Mutations in a nanobody modelled against Vagococcus Prp

A loop glutamate, flanked by a proline and an aspartate, marked the site examined on the ribosomal processing cysteine protease Prp from Vagococcus. All structures and outcomes described here came from computational prediction, and none was tested experimentally.

Target sequence, possibly a single domain of the protein: MIDVAFTHNKQHQIVAFEMSGHAGSGPCGYDIVCAACSALSINTVNSISQLANFDLIVEVDDGYLFATLPEDITKEQLKISQILLSSLLIGLDEIEKEYSQFIQVTKN

Starting nanobody (VHH) sequence: QVQLQESGGGLVQAGGSLRLSCAVSGITISTYDMYWYRQAPGKQRELVAIIDTDGLTLYADSAKGRFTISRDNTKNTVYLQMDNLKPEDTAVYYCNAEGIVREYWGQGTQVTVSS

Predicted starting complex, target first:
Amino acid sequence: MIDVAFTHNKQHQIVAFEMSGHAGSGPCGYDIVCAACSALSINTVNSISQLANFDLIVEVDDGYLFATLPEDITKEQLKISQILLSSLLIGLDEIEKEYSQFIQVTKN
Amino acid sequence: QVQLQESGGGLVQAGGSLRLSCAVSGITISTYDMYWYRQAPGKQRELVAIIDTDGLTLYADSAKGRFTISRDNTKNTVYLQMDNLKPEDTAVYYCNAEGIVREYWGQGTQVTVSS
């Protein structure tokens, strides 16, 4: 199972997401659920870099991704990041609806 | 290391005034919303006042008209001016810094208002 957790601040803004786990028995890259989650998360990280002009703070390991906002971003950068992070959440929620046995999305 | 150090508490008679200070190190408060909370014995911690990064203020009903929050970003310090103090204002007062991702708390300063 892939576990996805989104963390919100007191203003209900998404400030971090964490993606971890083995879809049923092994590392990502052997089924379409792992591939879809990886593509969405990577696209979100890259899109924030290119469209919001700042980088998420990212920790990556085998079967693990953690990404969080830095504190030193502008209000405009924060606004753009919220659109892109919300898009990620929407996409992962839709995958969870269809593949609930393989992915769980938790909203903090 | 981030540290919020409150000072200026103490014992005061009803109707008196105190000025609390929160000296901050390890972060620059200019990008943080700054808060004062208080907690009386046996009660939940409650909001007293907010000052945001733009200098806009919000007060709890119990504090309106008597308390004034302010910030001095050049001294990295937040203040709470407390006037016309009442015995029900007796509490530990906490400074809080809220960023986008992280928040920080001070250890608190005791305010005691005698009748």

Residues were numbered sequentially along each chain, without an antibody numbering scheme. The glutamate was target E71, in a loop running from L69 to T74 and followed by helical K75. The starting binder engaged the target mainly through CDR3. Binder I100 lay against target L69, I73 and L78, the backbone of binder residues 100 to 102 hydrogen-bonded to E71, and binder E98 and E103 formed salt bridges with target K10. In CDR2, binder D54 paired with target K75. Each design carried one binder mutation and was compared with the running best, initially the starting sequence.

(1) G99E, in CDR3, led to a large predicted loss of affinity. The glycine had only grazed target E71, and the mutant could not be placed on the target with confidence. A glutamate here might have repelled E71, but any side chain could also have crowded the loop or restricted its backbone.

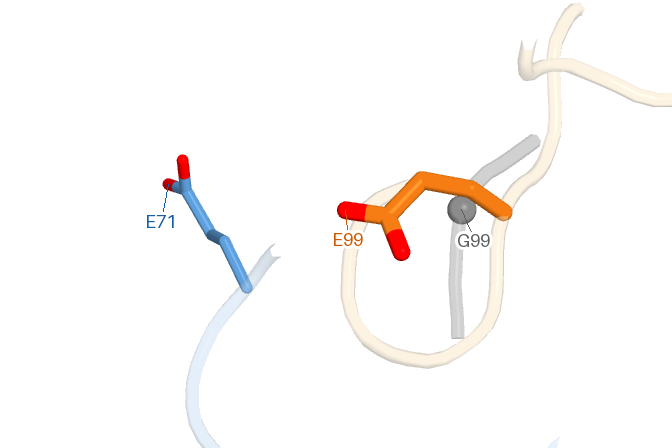
G99E is shown beside target E71, with the old side chain in gray, the new one in orange and target residues in blue, as in all close-ups. Throughout, dashed lines are the polar contacts of just the one model drawn; the text follows the consensus of the predictions, so the two can differ.

(2) E103S, in CDR3, left predicted binding about the same, and the running best was retained. The salt bridge with target K10 gave way to a marginal serine contact, while binder R102 gained packing against target E71. The bridge was apparently dispensable, or its loss was offset.

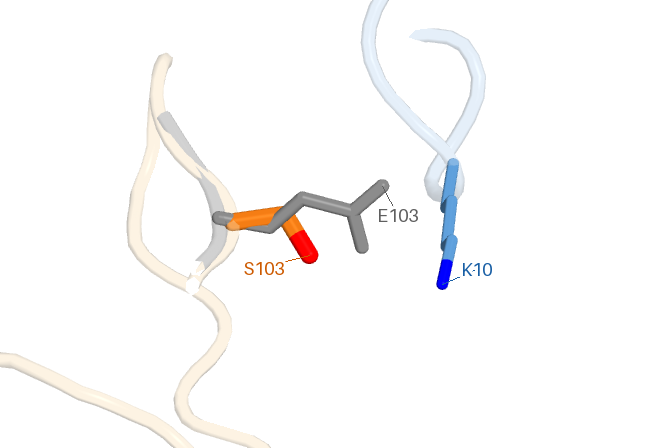
Binder mutation E103S is shown with target K10.

(3) With V101I in CDR3, the binder was predicted to bind more weakly. The valine had rested against target L69 and hydrogen-bonded to E71 through its backbone. The isoleucine design gave no reliable binding geometry, so it was unclear why one extra carbon was unfavorable.

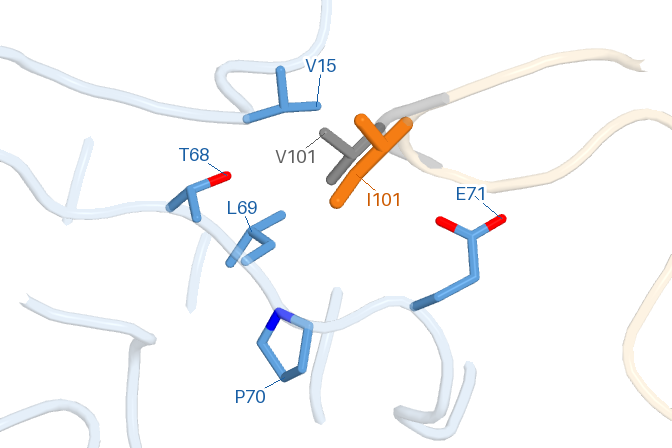
V101I is shown among target V15, T68, L69, P70 and E71.

(4) I100S, also in CDR3, was expected to reduce affinity greatly. The isoleucine had made nonpolar contact with target L69, I73 and L78, and its backbone had bonded to N9 and E71. The serine design had no dependable placement. A small polar side chain probably could not cover this hydrophobic patch or hold the loop in position for those bonds.

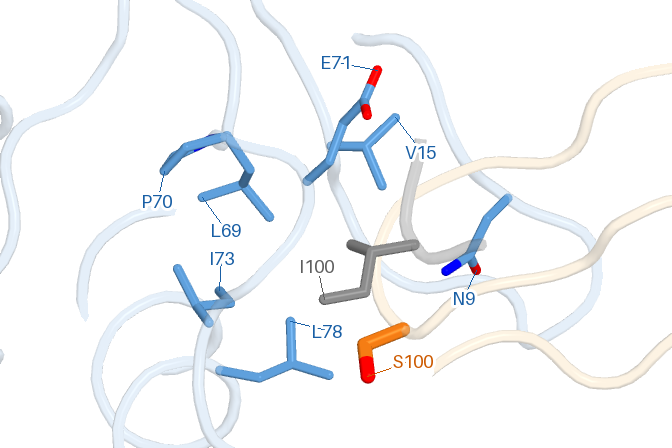
I100S is shown with target N9, V15, L69, P70, E71, I73 and L78.

(5) Predicted binding was much weaker with G99S in CDR3. Replacing the glycine that brushed target E71 again left the complex uncertain. Because serine is small and neutral, charge repulsion could not be the whole explanation at this position, and a need for glycine's small size or backbone freedom became more likely.

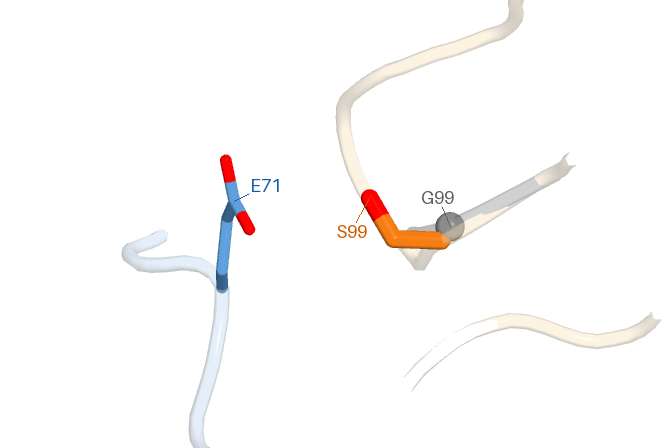
Binder mutation G99S is shown next to target E71.

(6) G99K produced a predicted loss, though a smaller one than glutamate or serine at this CDR3 position. Lysine could in principle complement nearby target E71 and D72, but no convincing bound arrangement emerged. Its charge may have partly offset the cost of removing glycine.

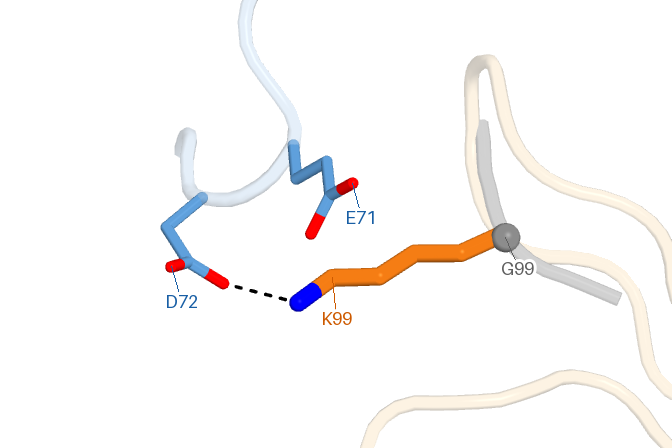
G99K is shown with target E71 and D72.

(7) Y32R, in CDR1, was predicted to bind more tightly and became the running best. The tyrosine had scarcely reached target E71, whereas the arginine formed salt bridges with both E71 and D72. Binder I27 also settled against E71, and binder T28 bonded to D72 through its backbone and side chain. The D54 bridge to target K75 was lost, as was packing of E98 on target K10 and I100 on target L69. A long cationic side chain suited the adjacent carboxylates and appeared to draw CDR1 into the interface.

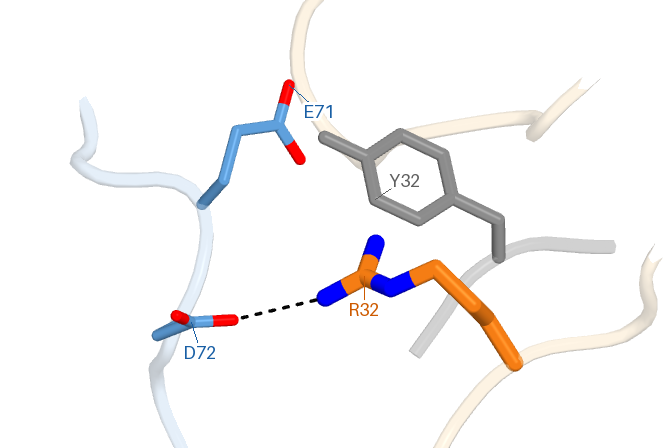
Binder mutation Y32R is shown with target E71 and D72.

(8) E98S, made in CDR3 of the Y32R binder, was expected to reduce affinity sharply. The glutamate by then touched target K10 and Q11 only lightly, yet the serine design could not be positioned reliably. Those contacts did not explain so large a loss, and E98 may have helped to maintain the shape of CDR3.

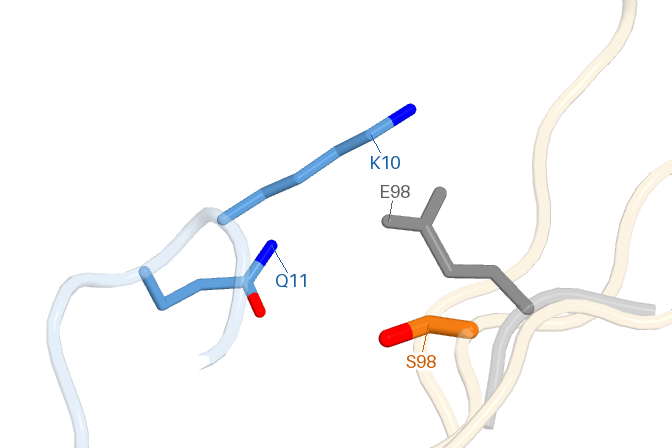
E98S is shown with target K10 and Q11.

(9) V101H, in CDR3, gave a predicted gain and joined Y32R in the running best. Histidine kept the valine's packing on target V15 and E71 and its backbone bond to E71, but exchanged packing on L69 for a hydrogen bond to the L69 backbone. Elsewhere, binder T31 met target I73, binder D33 paired with target K75, and binder I100 reached target V15. The T28 side-chain bond to D72, the R102 backbone bond to E71 and the E103 bridge to K10 disappeared. The imidazole probably suited a spot that offered both a packing surface and a polar backbone group.

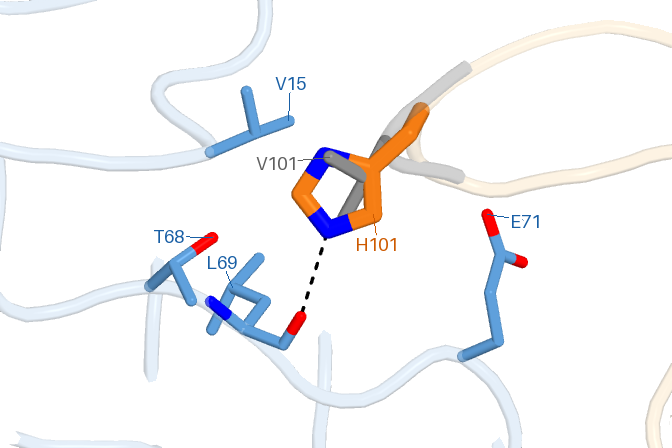
V101H is shown with target V15, T68, L69 and E71.

(10) With D33Y in CDR1, predicted binding was weaker. The aspartate's salt bridge to target K75 was replaced by a hydrogen bond and packing from the tyrosine, and binder T28 regained its side-chain bond to target D72. These additions did not compensate, suggesting that the lysine was better matched by a negative charge than by a neutral ring.

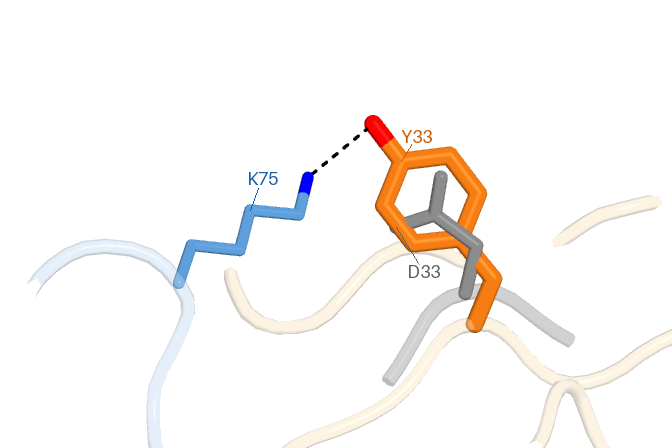
Binder mutation D33Y is shown with target K75.

(11) E103D, in CDR3, made little difference to predicted affinity and was not carried forward. The glutamate had no persistent target contact in the running best, while the shorter aspartate formed a salt bridge with target K10. Together with design 2, this suggested that pairing position 103 with K10 contributed little.

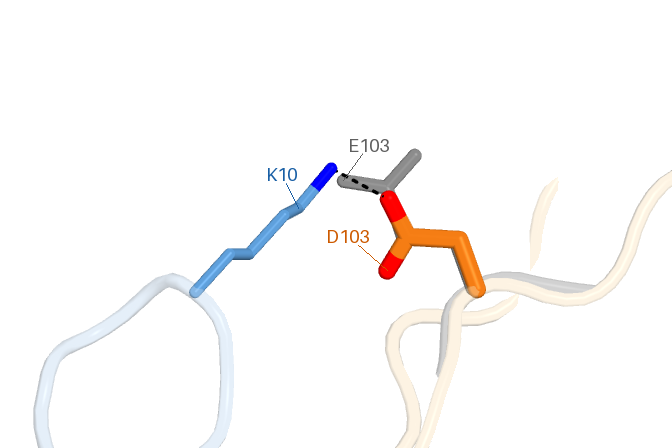
E103D is shown with target K10.

(12) The CDR3 mutation H101T caused a large predicted loss. Threonine kept the backbone bond to target E71, added a side-chain bond to it and packed on L69. It lacked the histidine's packing on V15 and E71 and its bond to the L69 backbone. Binder T28 and T31 also lost their packing on target D72 and I73, respectively, although the E103 bridge to K10 returned. Polarity alone seemed insufficient without the reach and shape of the imidazole.

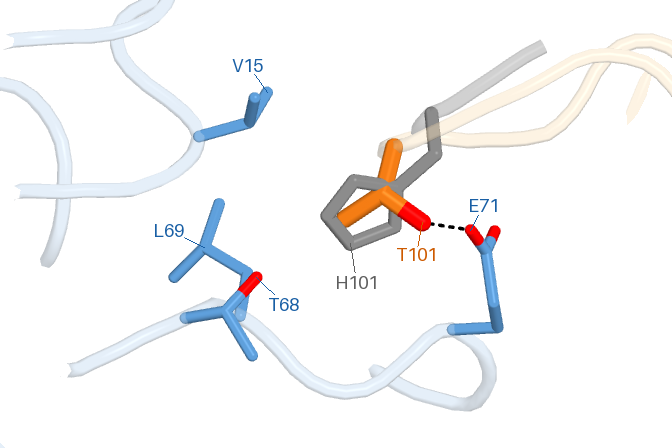
H101T is shown with target V15, T68, L69 and E71.

(13) H101F, at the same CDR3 position, was predicted to bind far more weakly. Phenylalanine lay against target V15 and L69 but made neither the bond to the L69 backbone nor the backbone bond to E71. Binder I100 lost contact with L69, and binder Y104 lost its hydrogen bond to E71. The valine, isoleucine, threonine and phenylalanine results together suggested that this position favored a ring that could also hydrogen-bond.

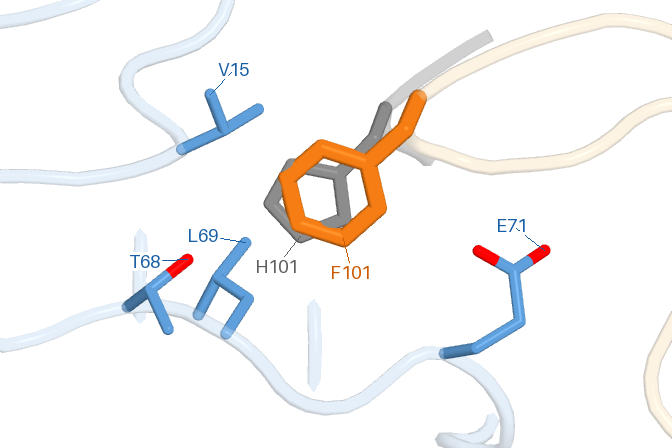
H101F is shown among target V15, T68, L69 and E71.

(14) T31V, in CDR1, was expected to enhance affinity and was added to the running best. Threonine had packed only on target I73, whereas valine contacted D72, I73 and T74. Binder T28 switched from packing on D72 to a side-chain hydrogen bond with it. Since the two residues are similar in shape, replacing a hydroxyl with a methyl probably gave a better nonpolar fit against the target loop.

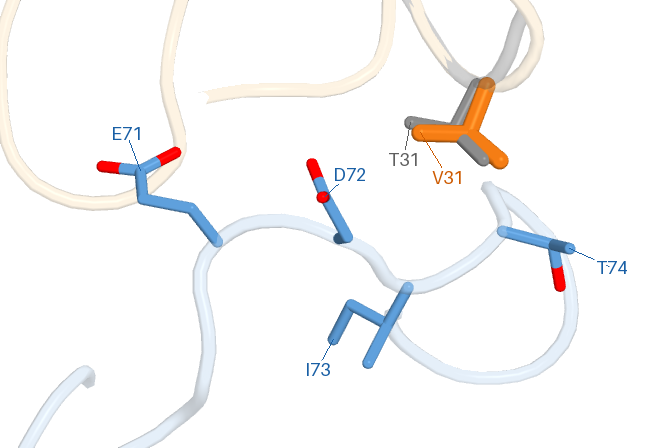
T31V is shown with target E71, D72, I73 and T74.

(15) Predicted binding was essentially unchanged by T28I in CDR1, so threonine stayed. Isoleucine preserved the backbone bond to target D72 and substituted packing for the side-chain hydrogen bond. The backbone interaction may have mattered more than the identity of the side chain.

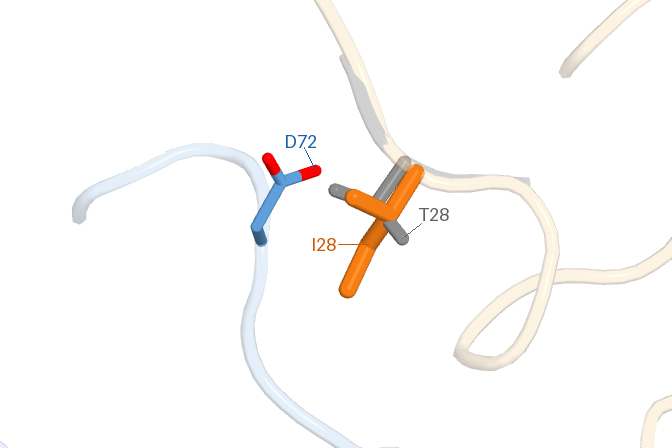
Binder mutation T28I is shown with target D72.

(16) Y104P, at the end of CDR3, brought a large predicted loss. The tyrosine had both packed against target E71 and hydrogen-bonded to it, and the proline design yielded no trustworthy complex. Proline removes the phenol ring and also constrains the backbone, so lost contacts could not be distinguished from a distorted loop.

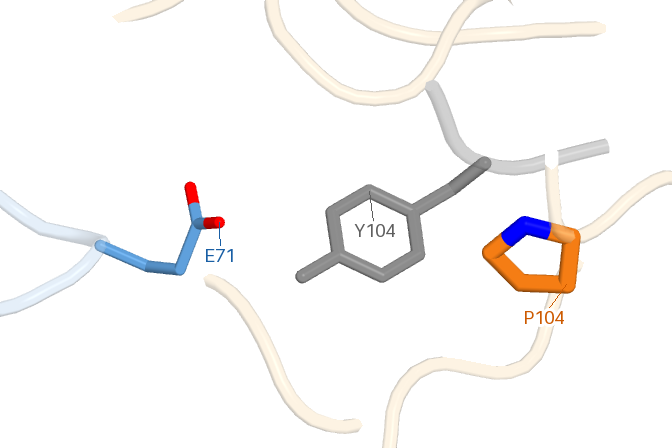
Y104P is shown with target E71, with the variant superimposed on the pose of the earlier design.

(17) G99A, in CDR3, was predicted to bind more weakly than the running best. Like glycine, alanine made only glancing contact with target E71, but binder Y104 lost both its hydrogen bond and its packing with that residue. Even a methyl group appeared to disturb the loop, consistent with the predicted losses for every other replacement of G99.

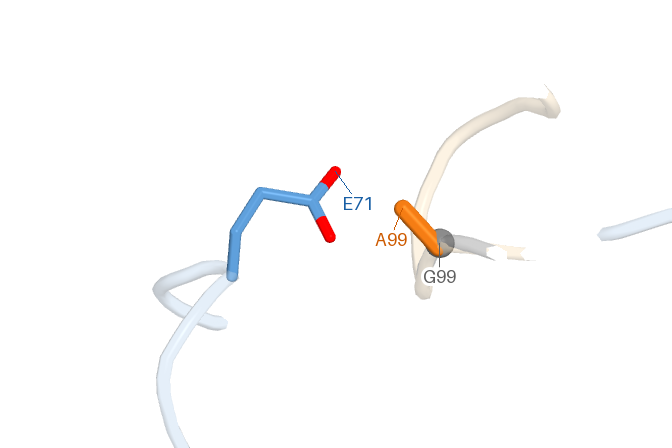
Binder mutation G99A is shown with target E71.

The best design overall was design 14, which carried T31V/Y32R/V101H. It was predicted to bind much more tightly than the starting nanobody, and its interface was modelled with confidence.

Final sequence: QVQLQESGGGLVQAGGSLRLSCAVSGITISVRDMYWYRQAPGKQRELVAIIDTDGLTLYADSAKGRFTISRDNTKNTVYLQMDNLKPEDTAVYYCNAEGIHREYWGQGTQVTVSS

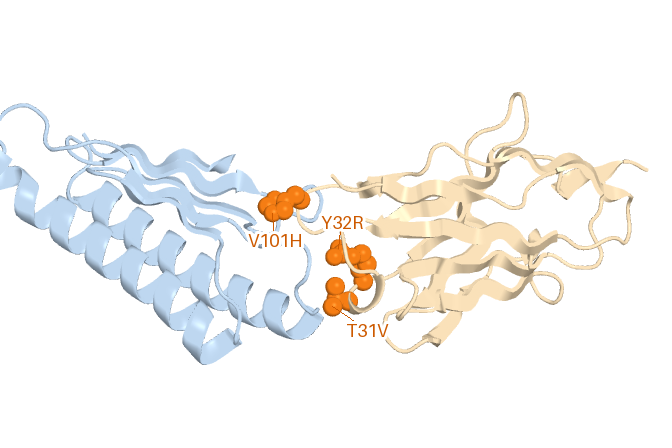
The whole final complex is shown with the target in pale blue, the binder in pale orange and the side chains that differ from the start as orange spheres.

The predictions favored a binder that surrounded target E71 with both CDR1 and CDR3, including contacts from binder I27 and Y104. In CDR1, they favored arginine at 32 for target E71 and D72, a small nonpolar side chain at 31 against target D72 to T74, and aspartate at 33 opposite target K75. In CDR3, they favored hydrophobic isoleucine at 100 against target V15, L69 and I73, and histidine at 101 to combine packing with a bond to the target L69 backbone. They also supported keeping glycine at 99 and glutamate at 98, which bonded to target Q11 in the final model.

Positions 28 and 103 tolerated the substitutions tried, and a salt bridge from 103 to target K10 offered no clear predicted benefit. The changes to avoid, according to the predictions, were adding a side chain at 99, serine at 98 or 100, a purely nonpolar or short polar residue at 101, tyrosine in place of the charge at 33, and proline at 104.